# Designing a minibinder for bacteriophage Gp15 protein

The target is bacteriophage Gp15 protein, from Eubacteriales.

Target sequence: MKSRESEDPCYDLIDDFDLIVSSFQTQYGIRLSREMPGMKWDEFKDLLHGLNEKTPLGRVVAIRSETDREILKTFGKREHKIRREWRAKQVKTVTAKQQEQALKAIQNAFKEMAGGGD

Starting binder sequence: MSDEEEYKEVLKRLLEMIKKRVISLKKDGDLNEKAKQSFSDIANKWKENVKDPELQKIIEEIFKELQ

Predicted complex (target, then binder):
């Protein structure tokens, strides 16, 4: 079902930044190194979300997000590597978030035991 | 990551890309006077539009590489 994919954009702003820069050039003719100083952040975000599947970022997102079994059968070594690396990154992110949440819970419990403030 | 943190990180990444490109051109002997002027114009536009001290430091590093 595609609903979970709408919550996961299947790219990372920082890790995929080179793809984003290339995609702005490909789709919009925008050289971000020249134009970003005069671009509002909301404008950048709107343009980023407007990137299509013909751009470098868009092609990678399409590969990462593919769920159709018949299309997946057509994937070769390159596509599977892209998907594997993305999934591995997602595992690390979940683990770090789980560790952060556990630490926060411990810190809050310690605050309550000590009778501290906030 | 907050919007402000994402915005700053995007700006930082663009400045680092500029710096790396200047360094690469210097290493290859391709940083001629036309290239120096072009990058100086870019760095000046950044300097005028960006006030964050960390980002300004990167801009100054770019100017140093262009000397």

Every structure and binding outcome here is computed, and none has been measured.

## Candidate 1

Q: What does E6L+E9I do in the binder's first helix?

A: It is predicted to bind better and becomes the current lead. Binder position 6 still touches target L13 and W41, and position 9 target I14. Hydrophobic side chains probably suit these nonpolar neighbours better than charged glutamates. Binder K45 also gains a salt bridge to target E35. Neither change can be credited alone.

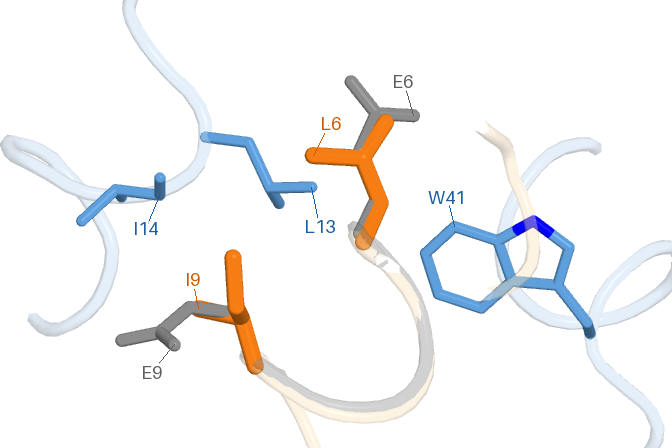
E6L+E9I beside target L13, I14 and W41, with old side chains gray, new ones orange and target residues blue. Dashes in these pictures mark polar contacts in a single prediction; the description keeps to bonds found in a majority of the models.

## Candidate 2

Q: How does Y7Q fare?

A: Predicted binding is about the same, so the current lead stays. Tyrosine touches target M36 and W41, while glutamine reaches only W41. The ring seems dispensable in this setting.

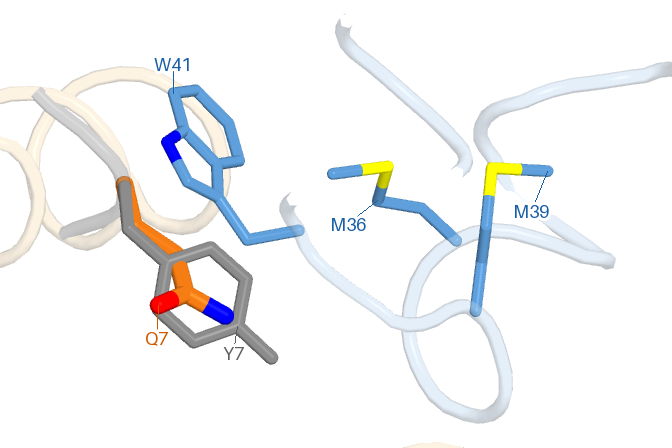
Y7Q near target M36, M39 and W41.

## Candidate 3

Q: What happens with V10F, midway along the first helix?

A: Predicted binding is far worse. Valine meets target L13, F17 and W41; phenylalanine keeps F17 and trades the others for I20, L32, M36 and F44. Binder M17 loses target V21. The larger side chain may shift how the helix sits.

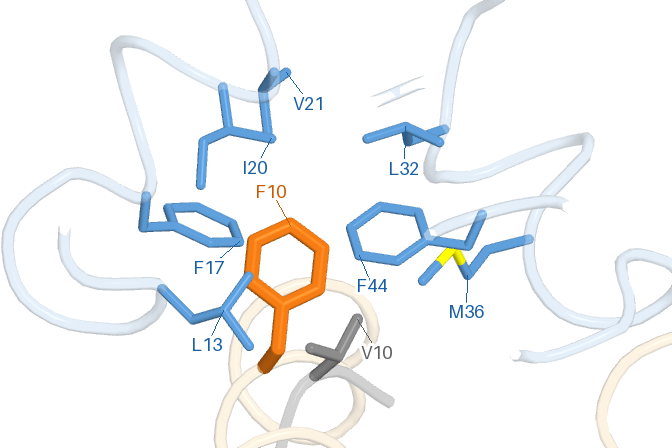
V10F among target L13, F17, I20, L32, M36 and F44.

## Candidate 4

Q: What about V10F+L11Y+D28N?

A: This candidate is predicted to bind worse. Binder F10 reaches more of the hydrophobic patch but loses target L13. Binder Y11 keeps leucine's contact with target M36 and adds a hydrogen bond to its backbone, while position 28 stays off the interface. However, binder L6, Y7 and M17 lose target W41, M36 and V21, respectively, which may outweigh the gains.

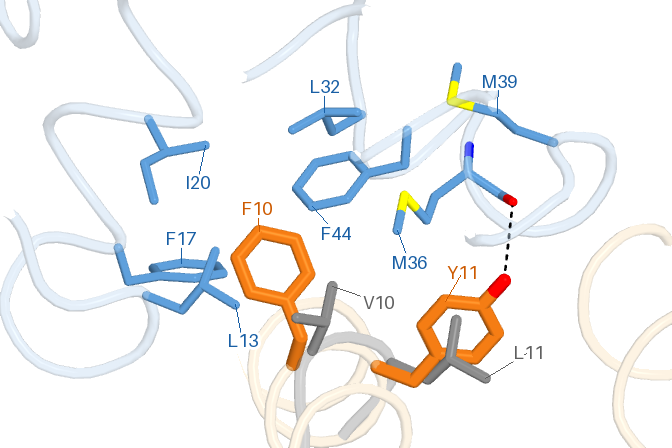
V10F+L11Y with target residues including F17, M36 and F44.

## Candidate 5

Q: Where does I9W+I42S+K45L leave the design?

A: It is predicted to bind far worse. Binder W9 adds target F17 to I14, and binder R13 trades its hydrogen bond to target I14 for a salt bridge with target D18. On the second helix, S42 only grazes target R34, and L45 gives up lysine's hydrogen bond to target R34 and salt bridge to E35. That helix's loosened hold may explain the drop.

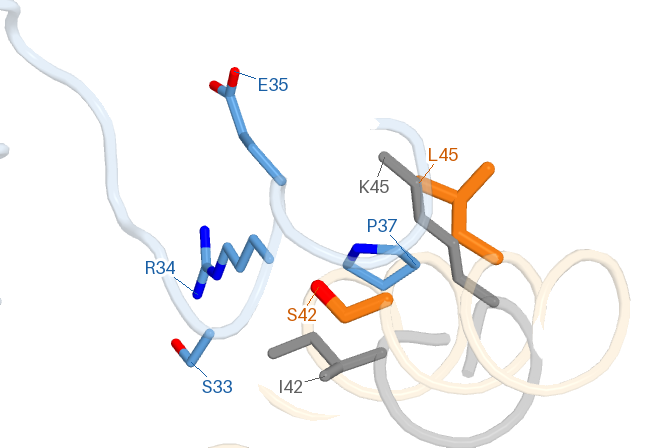
I42S+K45L beside target S33, R34, E35 and P37.

## Candidate 6

Q: What follows from L6F+I9G+L14I?

A: Binding is predicted to be far worse, with no reliable placement of the binder. The replaced residues touched target L13, I14, F17, L32, M36 and W41. Glycine may destabilize the helix and the other shapes may fit poorly, but these effects cannot be separated.

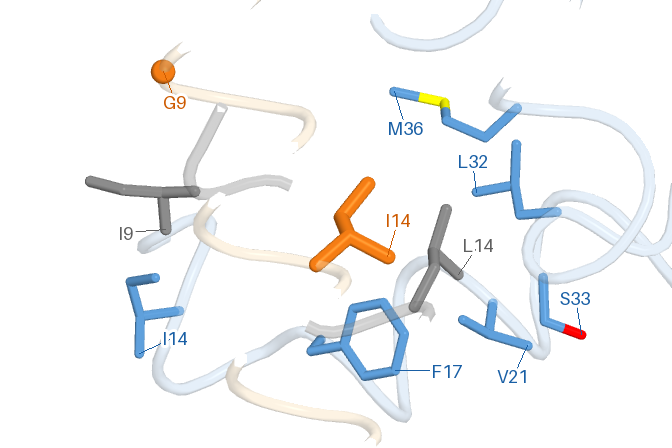
I9G+L14I near target I14, F17, L32 and M36.

## Candidate 7

Q: How does L6H compare with the current lead?

A: It is predicted to bind worse. Both side chains touch target L13 and W41, so the contacts do not explain why. Histidine's polarity may suit this spot less well.

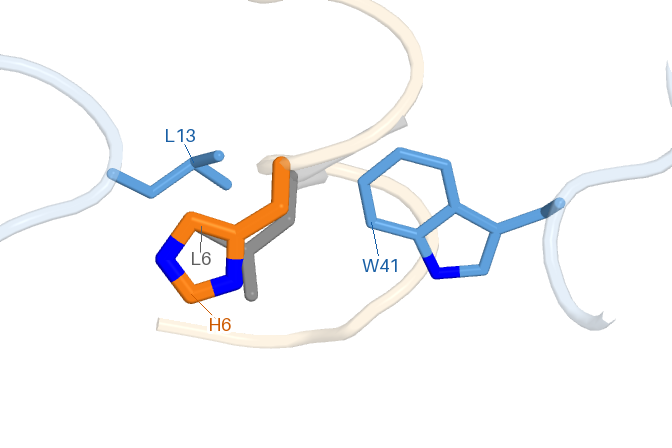
L6H beside target L13 and W41.

## Candidate 8

Q: What comes of Y7R+L11Y+F39L?

A: The combination is predicted to bind better and becomes the current lead. Binder R7 keeps target W41 but loses M36, which binder Y11 touches as leucine did. Binder position 39 stays off the interface. Elsewhere, binder D3 gains a hydrogen bond to target W41, and binder L6 reaches target I14. Those gains may help, though no single change is isolated.

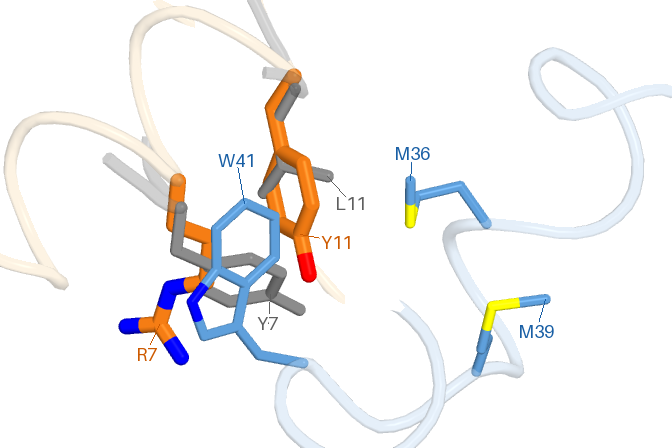
Y7R+L11Y near target M36, M39 and W41.

## Candidate 9

Q: What is the effect of Y11H+W46H+K57A?

A: Predicted binding is far worse. Both histidines lose target M36, although binder H46 retains target P37 and the hydrogen bond to the target S33 backbone. Binder position 57 makes no steady contact either way. Losing the larger rings around target M36 is a plausible cause, even though binder V10 now touches it.

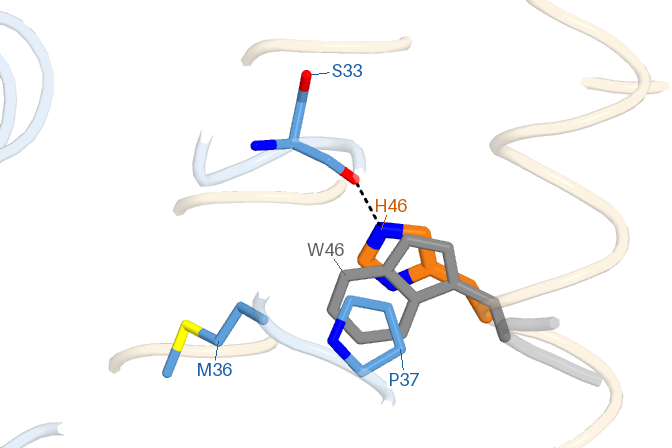
W46H beside target S33, M36 and P37.

## Candidate 10

Q: What does R13V do?

A: The binder is predicted to bind far worse. Valine touches target I14 and F17, but its side chain cannot make arginine's hydrogen bond to the I14 backbone, which probably anchors the helix. The bond from binder D3 to target W41 also disappears.

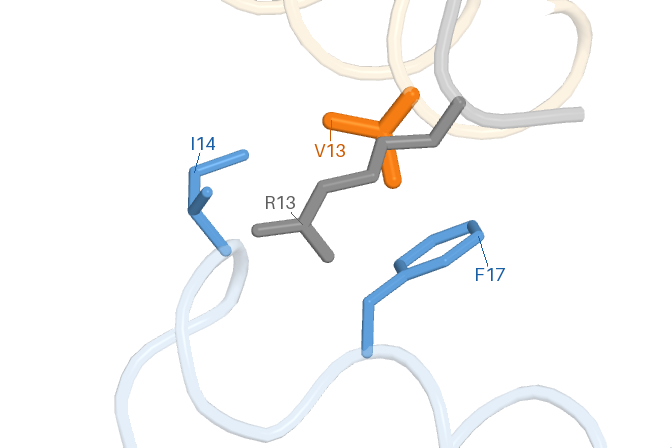
R13V beside target I14 and F17.

## Candidate 11

Q: How does M1Y fare at the binder's N-terminus?

A: It is predicted to bind worse. Tyrosine reaches target I14, where methionine had no steady contact, but binder D3 loses its hydrogen bond to target W41. A contact from a potentially mobile chain end may not repay that loss.

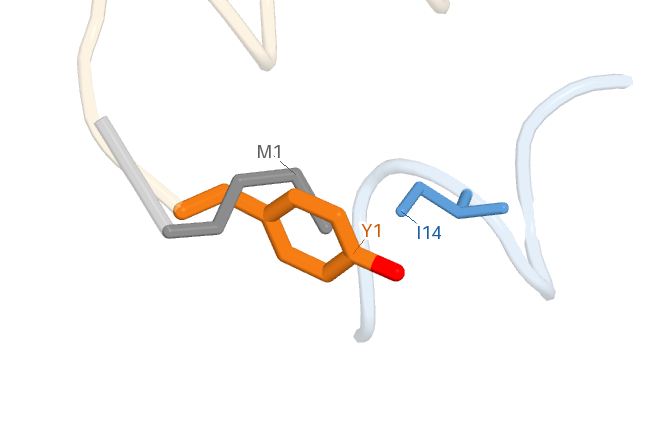
M1Y near target I14.

## Candidate 12

Q: What happens with I42W on the second helix?

A: Predicted binding is far worse. Tryptophan keeps isoleucine's contact with target R34 and adds target S33, including a backbone hydrogen bond, while binder D3 loses its bond to target W41. The local contacts do not explain the drop; the extra bulk may displace the binder.

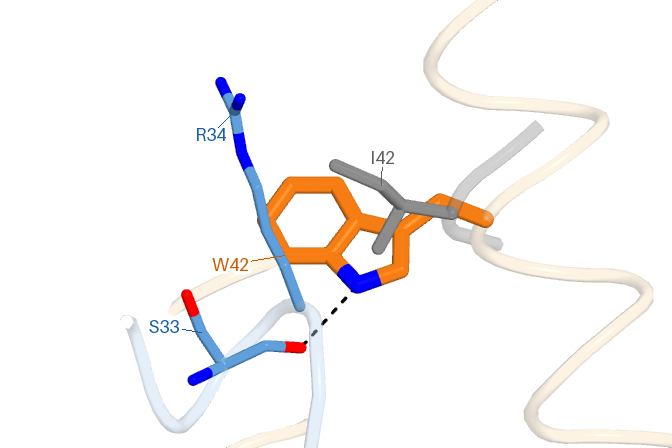
I42W beside target S33 and R34.

## Candidate 13

Q: What does V10F do in the current lead?

A: Here it is predicted to bind better, and it is carried forward. Binder F10 keeps valine's target L13, F17 and W41 and adds I20, L32, M36 and F44. Binder Y11 gains target W41, while binder L6 recedes. Unlike in candidate 3, the ring extends its reach without giving up old partners, so Y7R+L11Y+F39L apparently helps accommodate it.

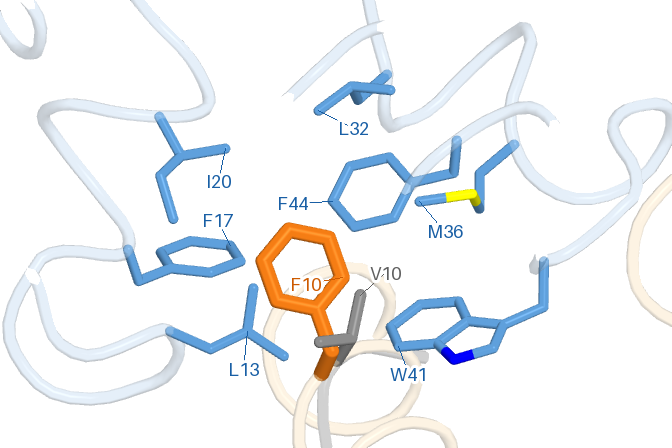
V10F among target L13, F17, I20, L32, M36, W41 and F44.

## Candidate 14

Q: What if R7Y restores the starting tyrosine?

A: This is predicted to bind far worse. Position 7 still touches target W41, but binder F10 loses its contact with that tryptophan and binder D3 its hydrogen bond. Together with candidates 3 and 4, this suggests that binder Y7 and F10 compete for room there, whereas flexible arginine can adjust.

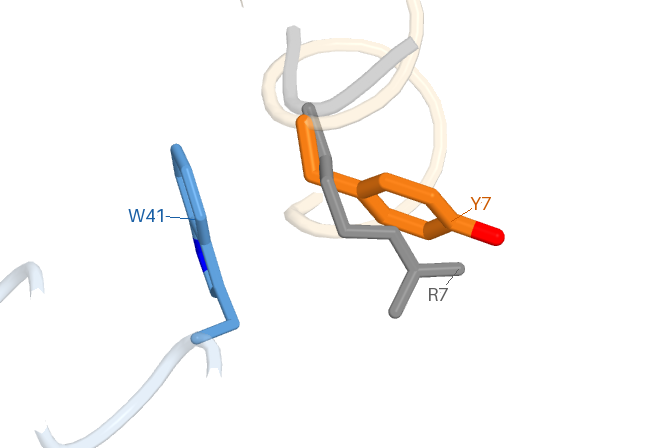
R7Y beside target W41.

## Candidate 15

Q: How does L6A+R7Y+F10V turn out?

A: Predicted binding is far worse. Binder A6 and Y7 touch target W41, but binder V10 gives up target I20, L32, M36 and F44. Target W41 also loses binder Y11 and the hydrogen bond with binder D3. Reduced coverage of the hydrophobic patch probably contributes.

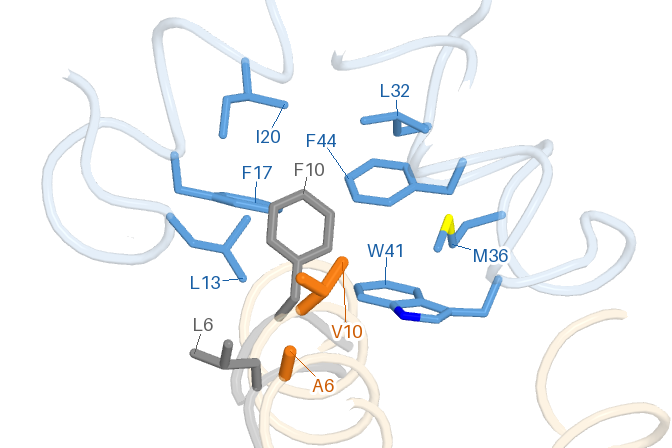
L6A+F10V with target residues including L13, F17, W41 and F44.

## Candidate 16

Q: What about L6W+Y11W?

A: The pair is predicted to bind far worse, and its position on the target is uncertain. Previously, binder L6 only brushed the target and binder Y11 lay against target M36 and W41. The tryptophans may be too bulky together.

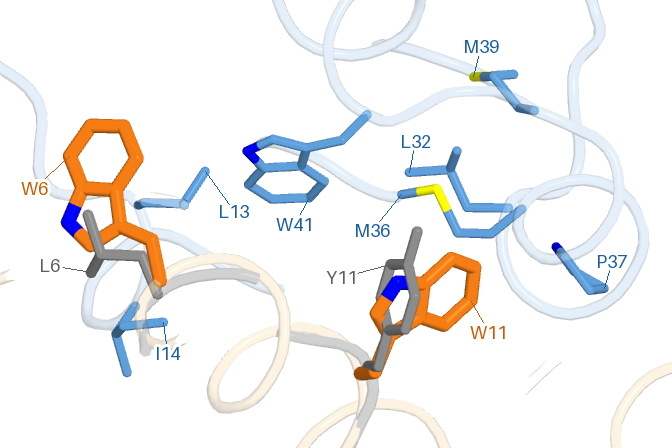
L6W+Y11W laid onto the earlier pose, near target L13, I14, M36 and W41.

## Candidate 17

Q: What results from F10V+R13F?

A: Binding is predicted to be far worse. Binder V10 has no steady contact with the patch that phenylalanine covered. Binder F13 keeps target F17 but loses the hydrogen bond to target I14. The changes probably remove a hydrophobic and a polar anchor together.

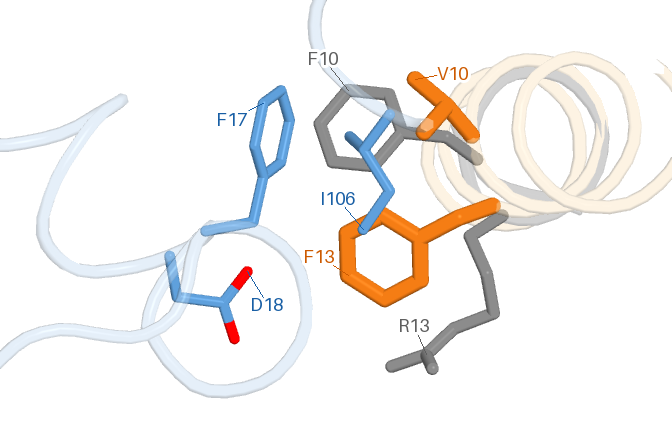
F10V+R13F with the old binder laid onto the new pose, showing target F17, D18 and I106.

## Candidate 18

Q: How does L6F+F10D+L14F fare?

A: It is predicted to bind far worse, with no trustworthy bound arrangement. Aspartate puts a charge where binder F10 met nonpolar residues, and F14 may crowd the space that leucine filled against target F17, L32 and M36. Neither explanation is isolated.

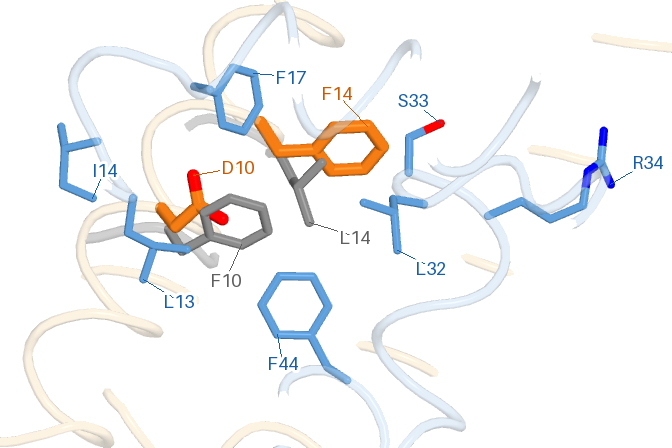
F10D+L14F laid onto the earlier pose, near target L13, F17, L32 and F44.

## The final design

Candidate 13 is the best overall and is predicted to bind far better than the start, with a confidently modelled interface. It carries E6L+Y7R+E9I+V10F+L11Y+F39L.

Final binder sequence: MSDEELRKIFYKRLLEMIKKRVISLKKDGDLNEKAKQSLSDIANKWKENVKDPELQKIIEEIFKELQ

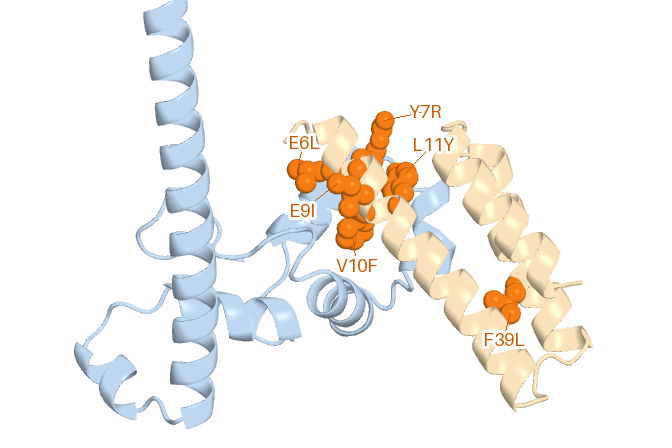
The final complex, with the target pale blue, the binder pale orange and side chains that differ from the start as orange spheres.

## What this target wants from a binder

The predictions favor a hydrophobic face on the first helix covering target F17, L32, M36 and W41. Binder F10 is its centre, but is favored only with arginine rather than tyrosine at position 7. Nonpolar binder I9, L14 and M17 and aromatic Y11 surround it.

Polar anchors frame this face: binder R13 bonds to the target I14 backbone, binder D3 to target W41 and K45, and binder K45 to target E35. On the second helix, the predictions favor keeping medium-sized I42 against target R34 and, judging from a combined change, large aromatic W46 against target M36 and P37.

They disfavor histidine at binder position 6, valine at 13, and added bulk at 1 or 42. Combinations with glycine at 9, aspartate at 10, or tryptophans at both 6 and 11 also fare poorly. Added contacts alone do not ensure better predicted binding, so judge each side chain together with its neighbours.